# Nanobody design against a bacterial cytochrome c domain-containing protein

Target sequence: MLRQIFKHISKLFSLLVLTSLLACTNQSEPALQQSVTAPNKPVNYQRWYTTQQVEQGQALYTQYCQACHLANAKGTQSWKKRLEDGSFPPPPLNGTAHAWHHSLEVLMRVIHQGGIPMGGRMPAFGETLSDDEKRAVIAYFQSFWPDEIYQKWAQMNAR

Starting nanobody (VHH), numbered sequentially along the chain: QVQLVESGGGLVQAGGSLRLSCAASESIPSSYSMGWFRQAPGPEREFVATITWGAGFTYYRNSVKGRFTISRDNAKNTVYLQMNNMKPEDTAVYYCAAADTWLIEDPEEVDYWGQGTQVTVSS

In silico complex, binder last:
């Protein structure tokens, strides 16, 4: 009788000590220490575009871009292999290829100038789309970018 | 493996000029681009200028446009950056870069980096 009571009291005492330690560890990480020691360089960038720009961009993408870059900006499946003329096929614009390595300014210039002068096959849209319409197209295909990819792009774009 | 060796860095007074060179250890394929990045105190290298190796098309960061000129000599496997009318904000370590892309803008796309050369612009 006495031996069983001692075993149960000892187990209850160990549970109480564990709960005390968990409460103490939660209070031992002040926000000030993380702000001082961690290089809190990453900024959580808001998406620069509005829902209205994405909707306008979807319509423009469907009309001018989708025939080559395909639905949902998925691009050609074999986009990494050069065509017979040495150019690349239309790549994904959905964040899985190279588009997120380029600033908004460069994305605008590529849509404006196209790729034909440099041996590519993308036509120029500078006489077809206004600057606001080019931004709307970019907003649409950037809307497919996972948040991690968008944050990397926004950080590069802000510099 | 391509090795990039920068030269021409140093101290210059504001309004002065400096010319950077970057020699590649091997022939650069015509599909490549070469360029210049710079890093002031901070976490990331900043795009400055790029040139397509085969076609010779150039792109510049807006803050250097009209002051800086990128050029190449394909026979010497060398890219140049002519920096005119320099400003204190141009002070940085300048890095040569090469990548298999028609335009280098993001440091994460760079295939080969030089070791960097310090450029200091005194006021």
């Amino acid at each position: 009788m006495l031996r069983q009571i001692f075993k149960h009291i000892s187990k209850l005492f160990s549970l109480l000590v564990l709960t005390s330690l968990l409460a103490c560890t939660n209070q031992s990480e002040p926000a000030l220490q993380q702000s001082v020691t961690a290089p809190n360089k990453p900024v959580n960038y808001q998406r620069w575009y509005t829902t209205q720009q994405v909707e306008q961009g979807q319509a423009l993408y469907t009309q001018y871009c989708q025939a080559c870059h395909l639905a949902n900006a998925k691009g050609t499946q074999s986009w990494k292999k050069r065509l017979e003329d040495g150019s690349f096929p239309p790549p994904p614009l959905n964040g899985t290829a190279h588009a997120w390595h380029h600033s908004l300014e460069v994305l605008m210039r590529v849509i404006h100038q196209g790729g034909i002068p440099m041996g590519g096959r993308m036509p120029a849209f500078g006489e077809t789309l206004s600057d606001d319409e080019k931004r709307a197209v970019i907003a649409y295909f950037q809307s497919f970018w996972p948040d991690e990819i968008y944050q990397k792009w926004a950080q590069m774009n802000a510099r | 493996q391509v090795q990039l060796v920068e030269s021409g860095g140093g101290l210059v007074q504001a309004g002065g000029s400096l010319r950077l060179s970057c020699a590649a250890s091997e022939s650069i394929p015509s599909s490549y681009s070469m360029g210049w990045f710079r890093q002031a105190p901070g976490p990331e290298r900043e795009f400055v200028a790029t040139i397509t190796w085969g076609a010779g098309f150039t792109y510049y960061r807006n803050s250097v446009k009209g002051r800086f000129t990128i050029s190449r000599d394909n026979a010497k496997n060398t890219v140049y950056l002519q920096m005119n009318n320099m400003k204190p904000e141009d002070t940085a370590v300048y890095y040569c870069a090469a990548a298999d892309t028609w335009l280098i803008e993001d440091p994460e796309e760079v295939d080969y980096w030089g070791q960097g050369t310090q450029v200091t612009v005194s006021s």

All structures and effects on binding are computed from a prediction of the interface, and none is measured.

## 1. Y32I

The binder's Tyr32, in CDR1, has no steady contact with the target. The Y32I mutant is a better predicted binder and becomes the parent.

Ile32 makes no steady contact either, but the pose shifts. The binder's Phe57 now packs on target Gln113, and the backbones of its Thr58 and Leu103 hydrogen-bond to target Arg109 and His102. Binder Tyr59 stops packing on that arginine, and binder Lys65 moves its like charge away from it. The benefit is probably indirect, through how the loops sit.

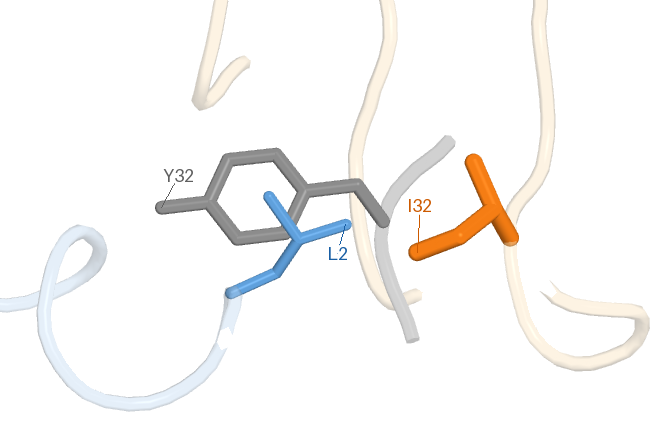
Y32I near target Leu2, with the old side chain gray, the new one orange and target residues blue. Each close-up shows one of several predicted models, with close polar atoms joined by dashes; the discussion ignores those that don't recur across predictions.

## 2. L103W

In CDR3, the binder's Leu103 packs on target Val106 and hydrogen-bonds through its backbone to target His102. Tryptophan here gives a much poorer predicted binder, so the parent stays.

The mutant has no reliable pose from which to read contacts. An indole may be too bulky for a spot that suits leucine.

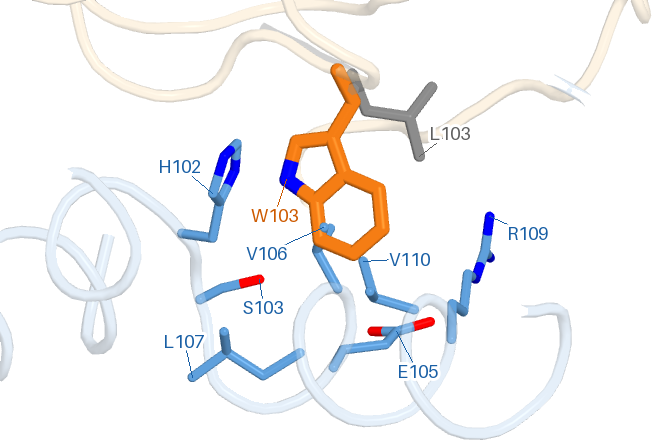
L103W laid onto the parent's pose, with target His102, Val106 and Val110.

## 3. P29S and A55N

The binder's Pro29 (CDR1) makes no steady contact, while its Ala55 (CDR2) packs on target Pro117. Together the edits make a poorer predicted binder, and neither is kept.

Ser29 remains off the interface, and Asn55 hydrogen-bonds to the backbone of target Pro117. The pose shifts, adding a salt bridge from binder Glu44 to target Arg159. These gains do not explain the decline, although a polar amide may suit this nonpolar patch less well than a methyl group.

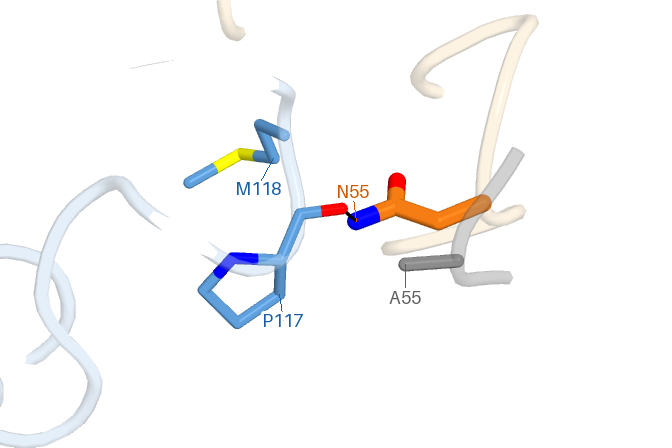
A55N beside target Pro117 and Met118.

## 4. A55N and D100N

Binder Ala55 rests on target Pro117, and binder Asp100, in CDR3, forms a salt bridge with target Arg82. This mutant is a poorer predicted binder than the parent and is dropped.

Asn55 still packs on the proline, but binder Phe57 no longer does. Asn100 only grazes target Arg82 and Phe88. Losing the charge pair is a plausible cost, though the two edits cannot be separated.

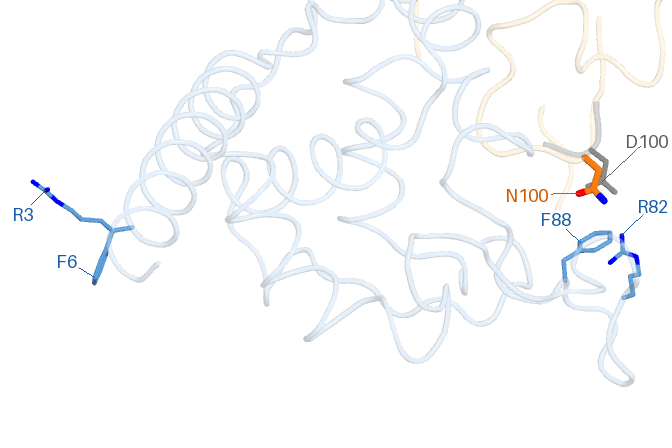
D100N with target Arg3, Phe6, Arg82 and Phe88.

## 5. D100S

Here the only edit is to binder Asp100, the salt-bridge partner of target Arg82. The result is a poorer predicted binder, leaving the parent in place.

Ser100 hardly reaches the arginine, and a new salt bridge between binder Glu44 and target Arg159 does not compensate. This single edit suggests that a carboxylate at position 100 is useful in this parent.

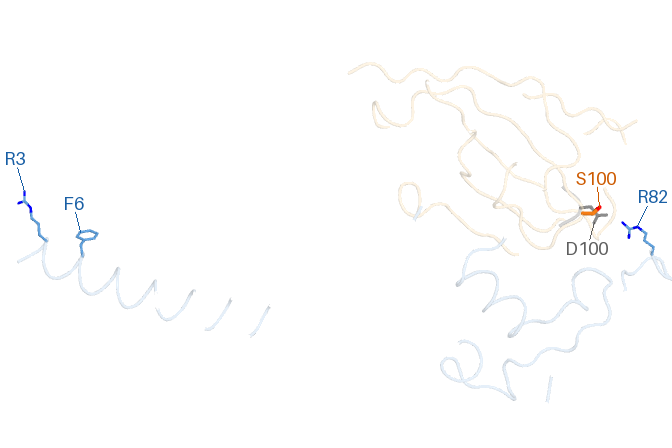
D100S with target Arg3, Phe6 and Arg82.

## 6. L103Y and E109Y

Binder Leu103 lies against target Val106, with a backbone hydrogen bond to target His102. Binder Glu109, also in CDR3, hydrogen-bonds to target His98 and packs on it and His101. With tyrosine at both positions, the mutant is a far poorer predicted binder and is set aside.

No dependable pose emerges. A ring at 103 may crowd the interface, as suspected for tryptophan, but removing the glutamate from the histidines could also matter.

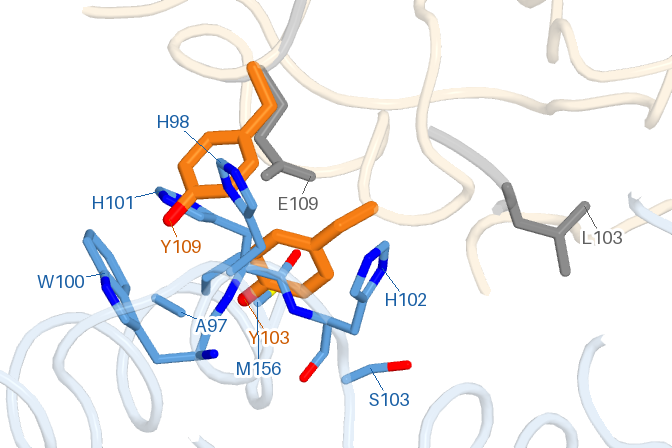
L103Y and E109Y laid onto the parent's pose, with target His98, His101 and His102.

## 7. P29S, F57Y and T101D

The binder's Pro29 has no steady contact, its Phe57 (CDR2) packs on target Gln113 and Pro117, and its Thr101 (CDR3) hydrogen-bonds to target His102. The triple mutant is a better predicted binder, and all three edits pass into the new parent.

Ser29 stays clear of the target. Tyr57 hydrogen-bonds to target Gln113 and packs on Pro117 and Met118, while Asp101 keeps the His102 bond and adds packing on target His98. In the shifted pose, binder Glu44 pairs with target Arg159, and binder Ala55 and Tyr59 pack on target Met118 and Arg109. Binder Thr52, Thr58 and Tyr59 lose contacts with target Met118, Arg109 and Ser103, respectively. A ring with a polar tip and an acid among histidines both seem well matched, but no edit can be credited alone.

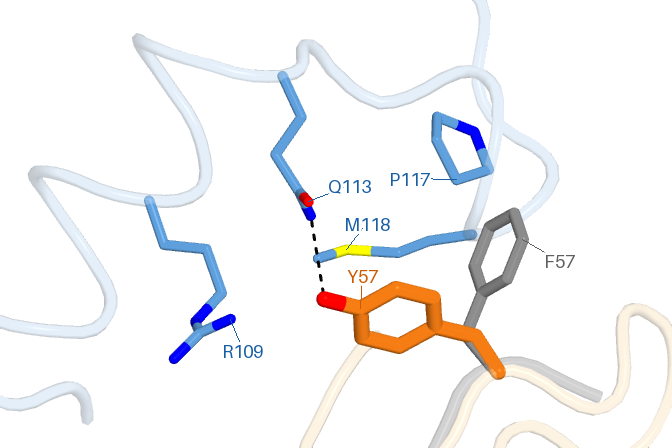
F57Y with target Gln113, Pro117 and Met118, the earlier binder laid onto the mutant's pose.

## 8. Y57A, D111S and Y112K

Binder Tyr57 hydrogen-bonds to target Gln113 and covers Pro117 and Met118. The binder's Asp111 and Tyr112, at the end of CDR3, have no steady contacts. These edits yield a much poorer predicted binder and are discarded.

Ala57 scarcely meets the proline and methionine, and Ser111 and Lys112 remain out of contact. Binder Lys65 trades its proximity to target Arg109 for a salt bridge with target Glu105, and binder Glu109 gains packing on target His98. The missing ring is the likeliest cause, though the other edits could affect loop shape.

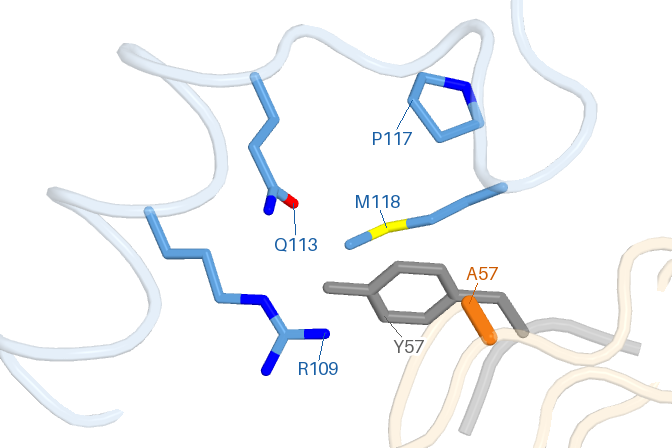
Y57A with target Gln113, Pro117 and Met118.

## 9. T52L, W102Y and L103N

Binder Thr52 (CDR2) just brushes target Met118. In CDR3, binder Trp102 packs on target Val110, Gly115 and Met118, and binder Leu103 on target Val106. The mutant is a far poorer predicted binder, and the parent is unchanged.

Its placement on the target is uncertain. Two edits put polar groups against a largely nonpolar surface, which may be costly. Since asparagine is not bulky, position 103 may need hydrophobic character as well as the proper size.

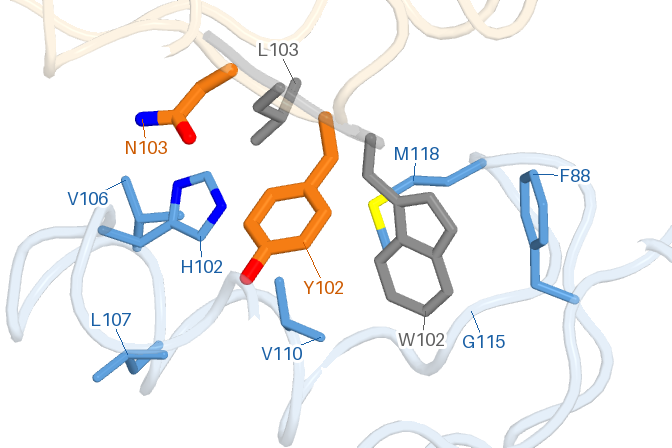
W102Y and L103N with target Val106, Val110, Gly115 and Met118.

## 10. Y57Q and D100S

The binder's Tyr57 engages target Gln113, Pro117 and Met118. Its Asp100 has the salt bridge to target Arg82 and a backbone hydrogen bond to target His98. Replacing both produces a much poorer predicted binder, which is not kept.

Gln57 only skims target Arg109 and Gln113, and Ser100 has no steady contact. Nearby CDR2 contacts rearrange, with binder Tyr59 coming off target Arg109. Glutamine's polarity apparently cannot stand in for the ring, and D100S was already unfavorable alone in the previous parent.

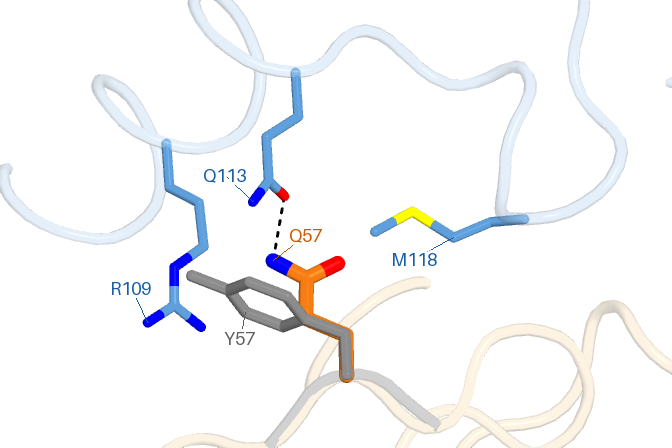
Y57Q with target Arg109, Gln113 and Met118, the parent laid onto the mutant's pose.

## 11. E108M

The binder's Glu108, in CDR3, forms a salt bridge with target Lys152. This one edit makes a much poorer predicted binder, so the glutamate stays.

The mutant cannot be placed with confidence. Methionine has similar reach but no charge, so the acid probably helps hold CDR3 against the target or keep the loop in shape.

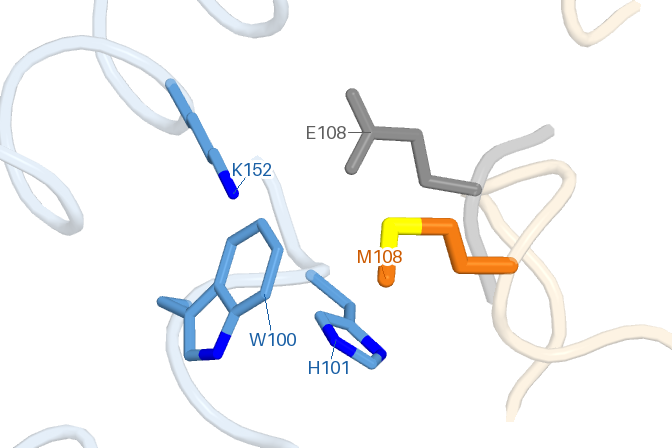
E108M with target Trp100, His101 and Lys152.

## 12. D100R, D101L and D106S

Three CDR3 aspartates of the binder change. Asp100 contacts target Arg82 and His98, Asp101 contacts target His98 and His102, and Asp106 hydrogen-bonds to target His101 while packing on it and Met156. Without them the nanobody is a far poorer predicted binder, and the parent is retained.

No trustworthy pose is found. Arg100 would put a positive charge beside target Arg82, and the other edits remove acids from the histidine cluster. Any of these could contribute.

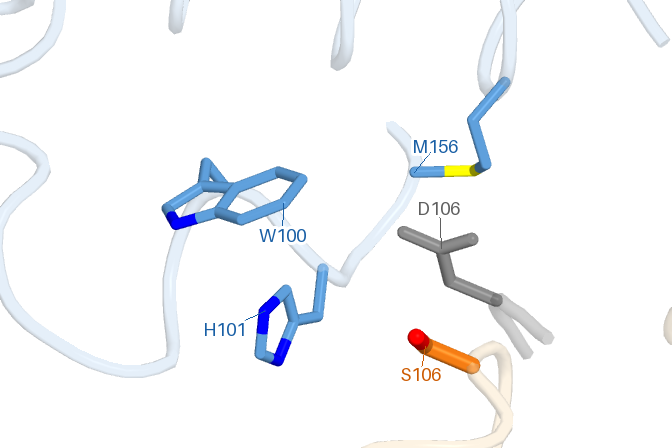
D106S with target Trp100, His101 and Met156.

## 13. A55N and Y57F

Binder Ala55 packs on target Met118, and binder Tyr57 bonds to target Gln113 while packing on Pro117 and Met118. The pair gives a much poorer predicted binder and is rejected.

Asn55 packs on target Pro117 and hydrogen-bonds to its backbone. Phe57 packs on target Gln113 and Met118 but lacks the hydrogen bond. Binder Thr52 and Asp100 gain packing on target Met118 and Phe88. The lost hydroxyl may matter, but Asn55 has now appeared in three poorer predicted binders and may share the blame.

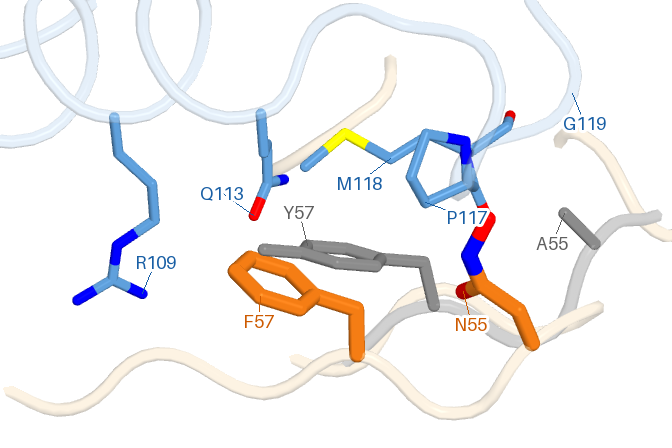
A55N and Y57F with target Gln113, Pro117 and Met118.

## 14. Y57W, E105R and D111N

Binder Tyr57 sits on target Gln113, Pro117 and Met118. Binder Glu105 (CDR3) hydrogen-bonds to target His102 and Ser103, including the serine's backbone, and packs on both and on Val106. Binder Asp111 has no steady contact. This combination is a far poorer predicted binder and goes no further.

The prediction settles on no clear pose. Arginine cannot accept hydrogen bonds as the glutamate does, and tryptophan may be too large at 57.

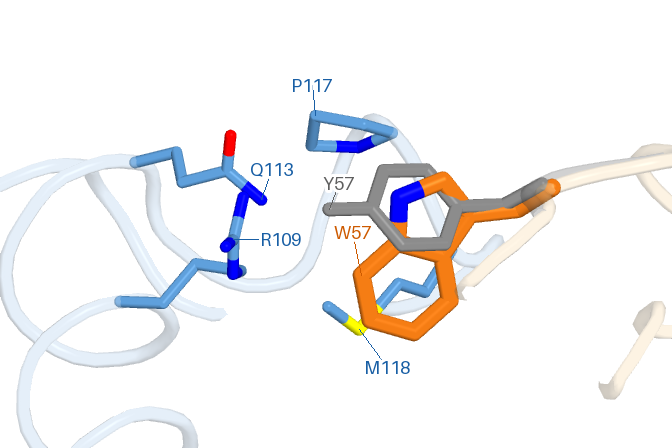
Y57W laid onto the parent's pose, with target Gln113, Pro117 and Met118.

## 15. Y59H, D100E and D111Y

The binder's Tyr59 (CDR2) hydrogen-bonds to target Glu105 and packs on target Val106 and Arg109. Binder Asp100 contacts target Arg82 and His98, and binder Asp111 touches nothing steadily. A much poorer predicted binder results, so the parent stands.

His59 packs on target Glu105 and Val106 without the hydrogen bond. Glu100 keeps the salt bridge but loses the backbone bond to target His98, and Tyr111 makes no steady contact. Binder Ser31 and Tyr57 lose their hydrogen bonds to target Arg82 and Gln113. Gains elsewhere, including a salt bridge from binder Lys65 to target Glu105, seem unable to offset these losses.

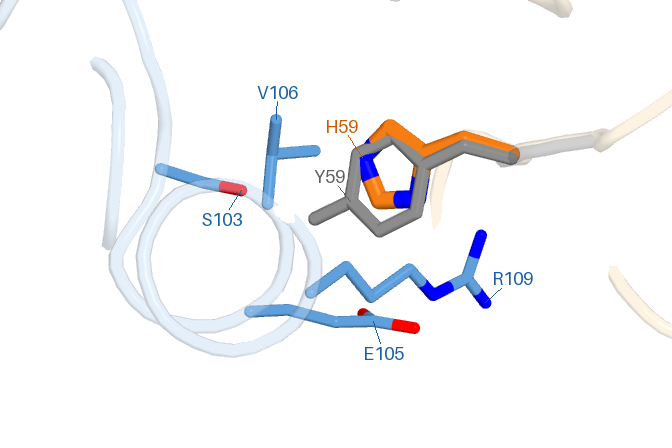
Y59H with target Glu105, Val106 and Arg109, the parent laid onto the mutant's pose.

## 16. E105M, E109Q and D111F

Binder Glu105 hydrogen-bonds to target His102 and Ser103, binder Glu109 packs on target His101, and binder Asp111 lacks a steady partner. Neutralizing all three makes a far poorer predicted binder, and none of the edits is kept.

The pose is again unreliable. Like arginine, methionine cannot reproduce the carboxylate's hydrogen bonds at 105, although neither replacement is tested alone.

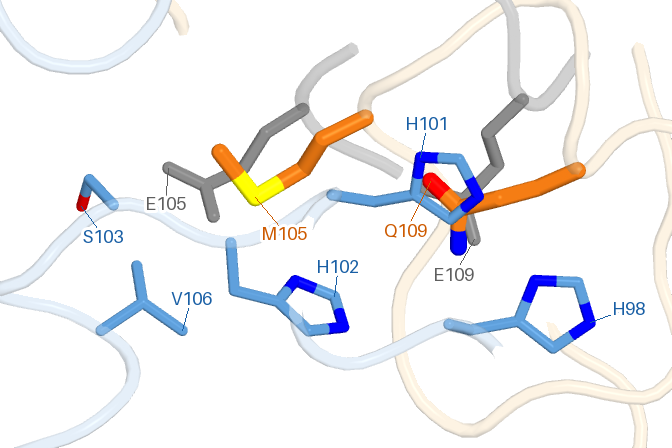
E105M and E109Q with target His98, His101, His102 and Ser103.

## 17. S31W and W102F

The binder's Ser31 (CDR1) packs on and hydrogen-bonds to target Arg82. Its Trp102 packs on target Val110, Gly115 and Met118. The mutant is a better predicted binder and takes over as the parent.

Trp31 spreads across target Arg82, Gly86, Ser87 and Gly119, with a hydrogen bond to the Gly86 backbone. Phe102 retains only the Met118 contact, and binder Glu105 loses its hydrogen bond to target His102. The indole's broad coverage of these loops may help, but the smaller ring at 102 could equally be responsible.

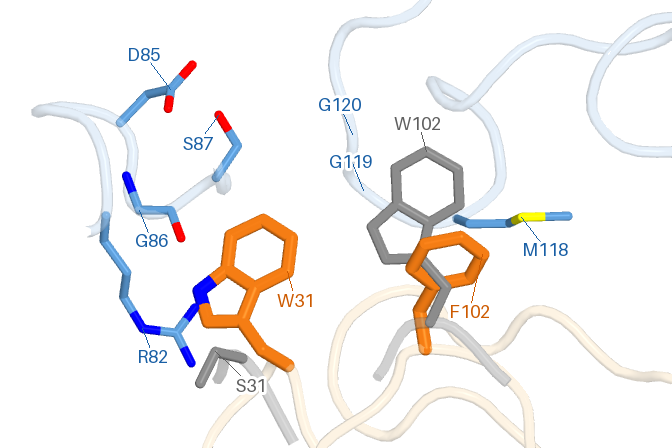
S31W and W102F with target Arg82, Gly86, Ser87, Met118 and Gly119.

## 18. W31D

Binder Trp31 lies over target Arg82, Gly86, Ser87 and Gly119. With aspartate instead, the mutant is about as good a predicted binder as the parent, which is kept.

Asp31 forms a salt bridge with target Arg82. Binder Tyr57 gains packing on target Arg109, while binder Leu103 loses it on target Val106. Charge pairing may substitute for aromatic packing here, or the previous gain may owe more to Phe102.

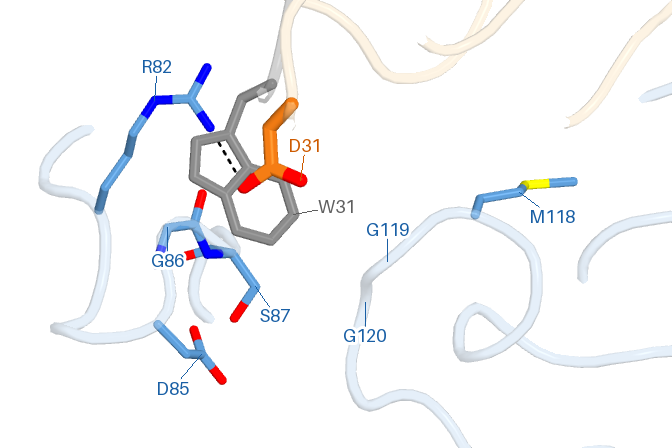
W31D with target Arg82, Gly86, Ser87 and Gly119.

## The final design and what the target wants

The best design is mutant 17, carrying P29S, S31W, Y32I, F57Y, T101D and W102F. It is a far better predicted binder than the starting nanobody, with a confidently modelled interface.

Final sequence: QVQLVESGGGLVQAGGSLRLSCAASESISSWISMGWFRQAPGPEREFVATITWGAGYTYYRNSVKGRFTISRDNAKNTVYLQMNNMKPEDTAVYYCAAADDFLIEDPEEVDYWGQGTQVTVSS

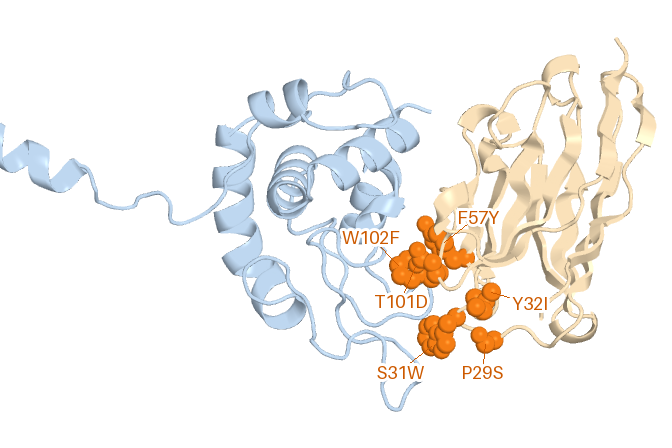
The final complex, with the target pale blue, the binder pale orange and side chains that differ from the start as orange spheres.

The predictions favor an acidic CDR3 facing the target's His98, His101, His102 and Ser103, with the binder's Asp101, Glu105, Asp106 and Glu109 supplying hydrogen bonds. Evidence for these comes from combined edits. Single edits support keeping binder Asp100 and Glu108, which pair with target Arg82 and Lys152 in earlier parents, though neither is a steady contact in the final model. There, framework Glu44 of the binder pairs with target Arg159.

Nonpolar contacts appear to need a close fit: binder Leu103 on target Val106, and binder Phe102 and Ala55 on target Met118. Tyrosines are favored at binder positions 57 and 59, where they combine packing with hydrogen bonds to target Gln113 and Glu105. Position 31 accepts either tryptophan or aspartate against target Arg82, and Ile32 helps without steady contact.

The predictions discourage removing or reversing the CDR3 charges that face the target, placing large rings or a polar amide at 103, using asparagine at 55, and giving up the tyrosine at 57.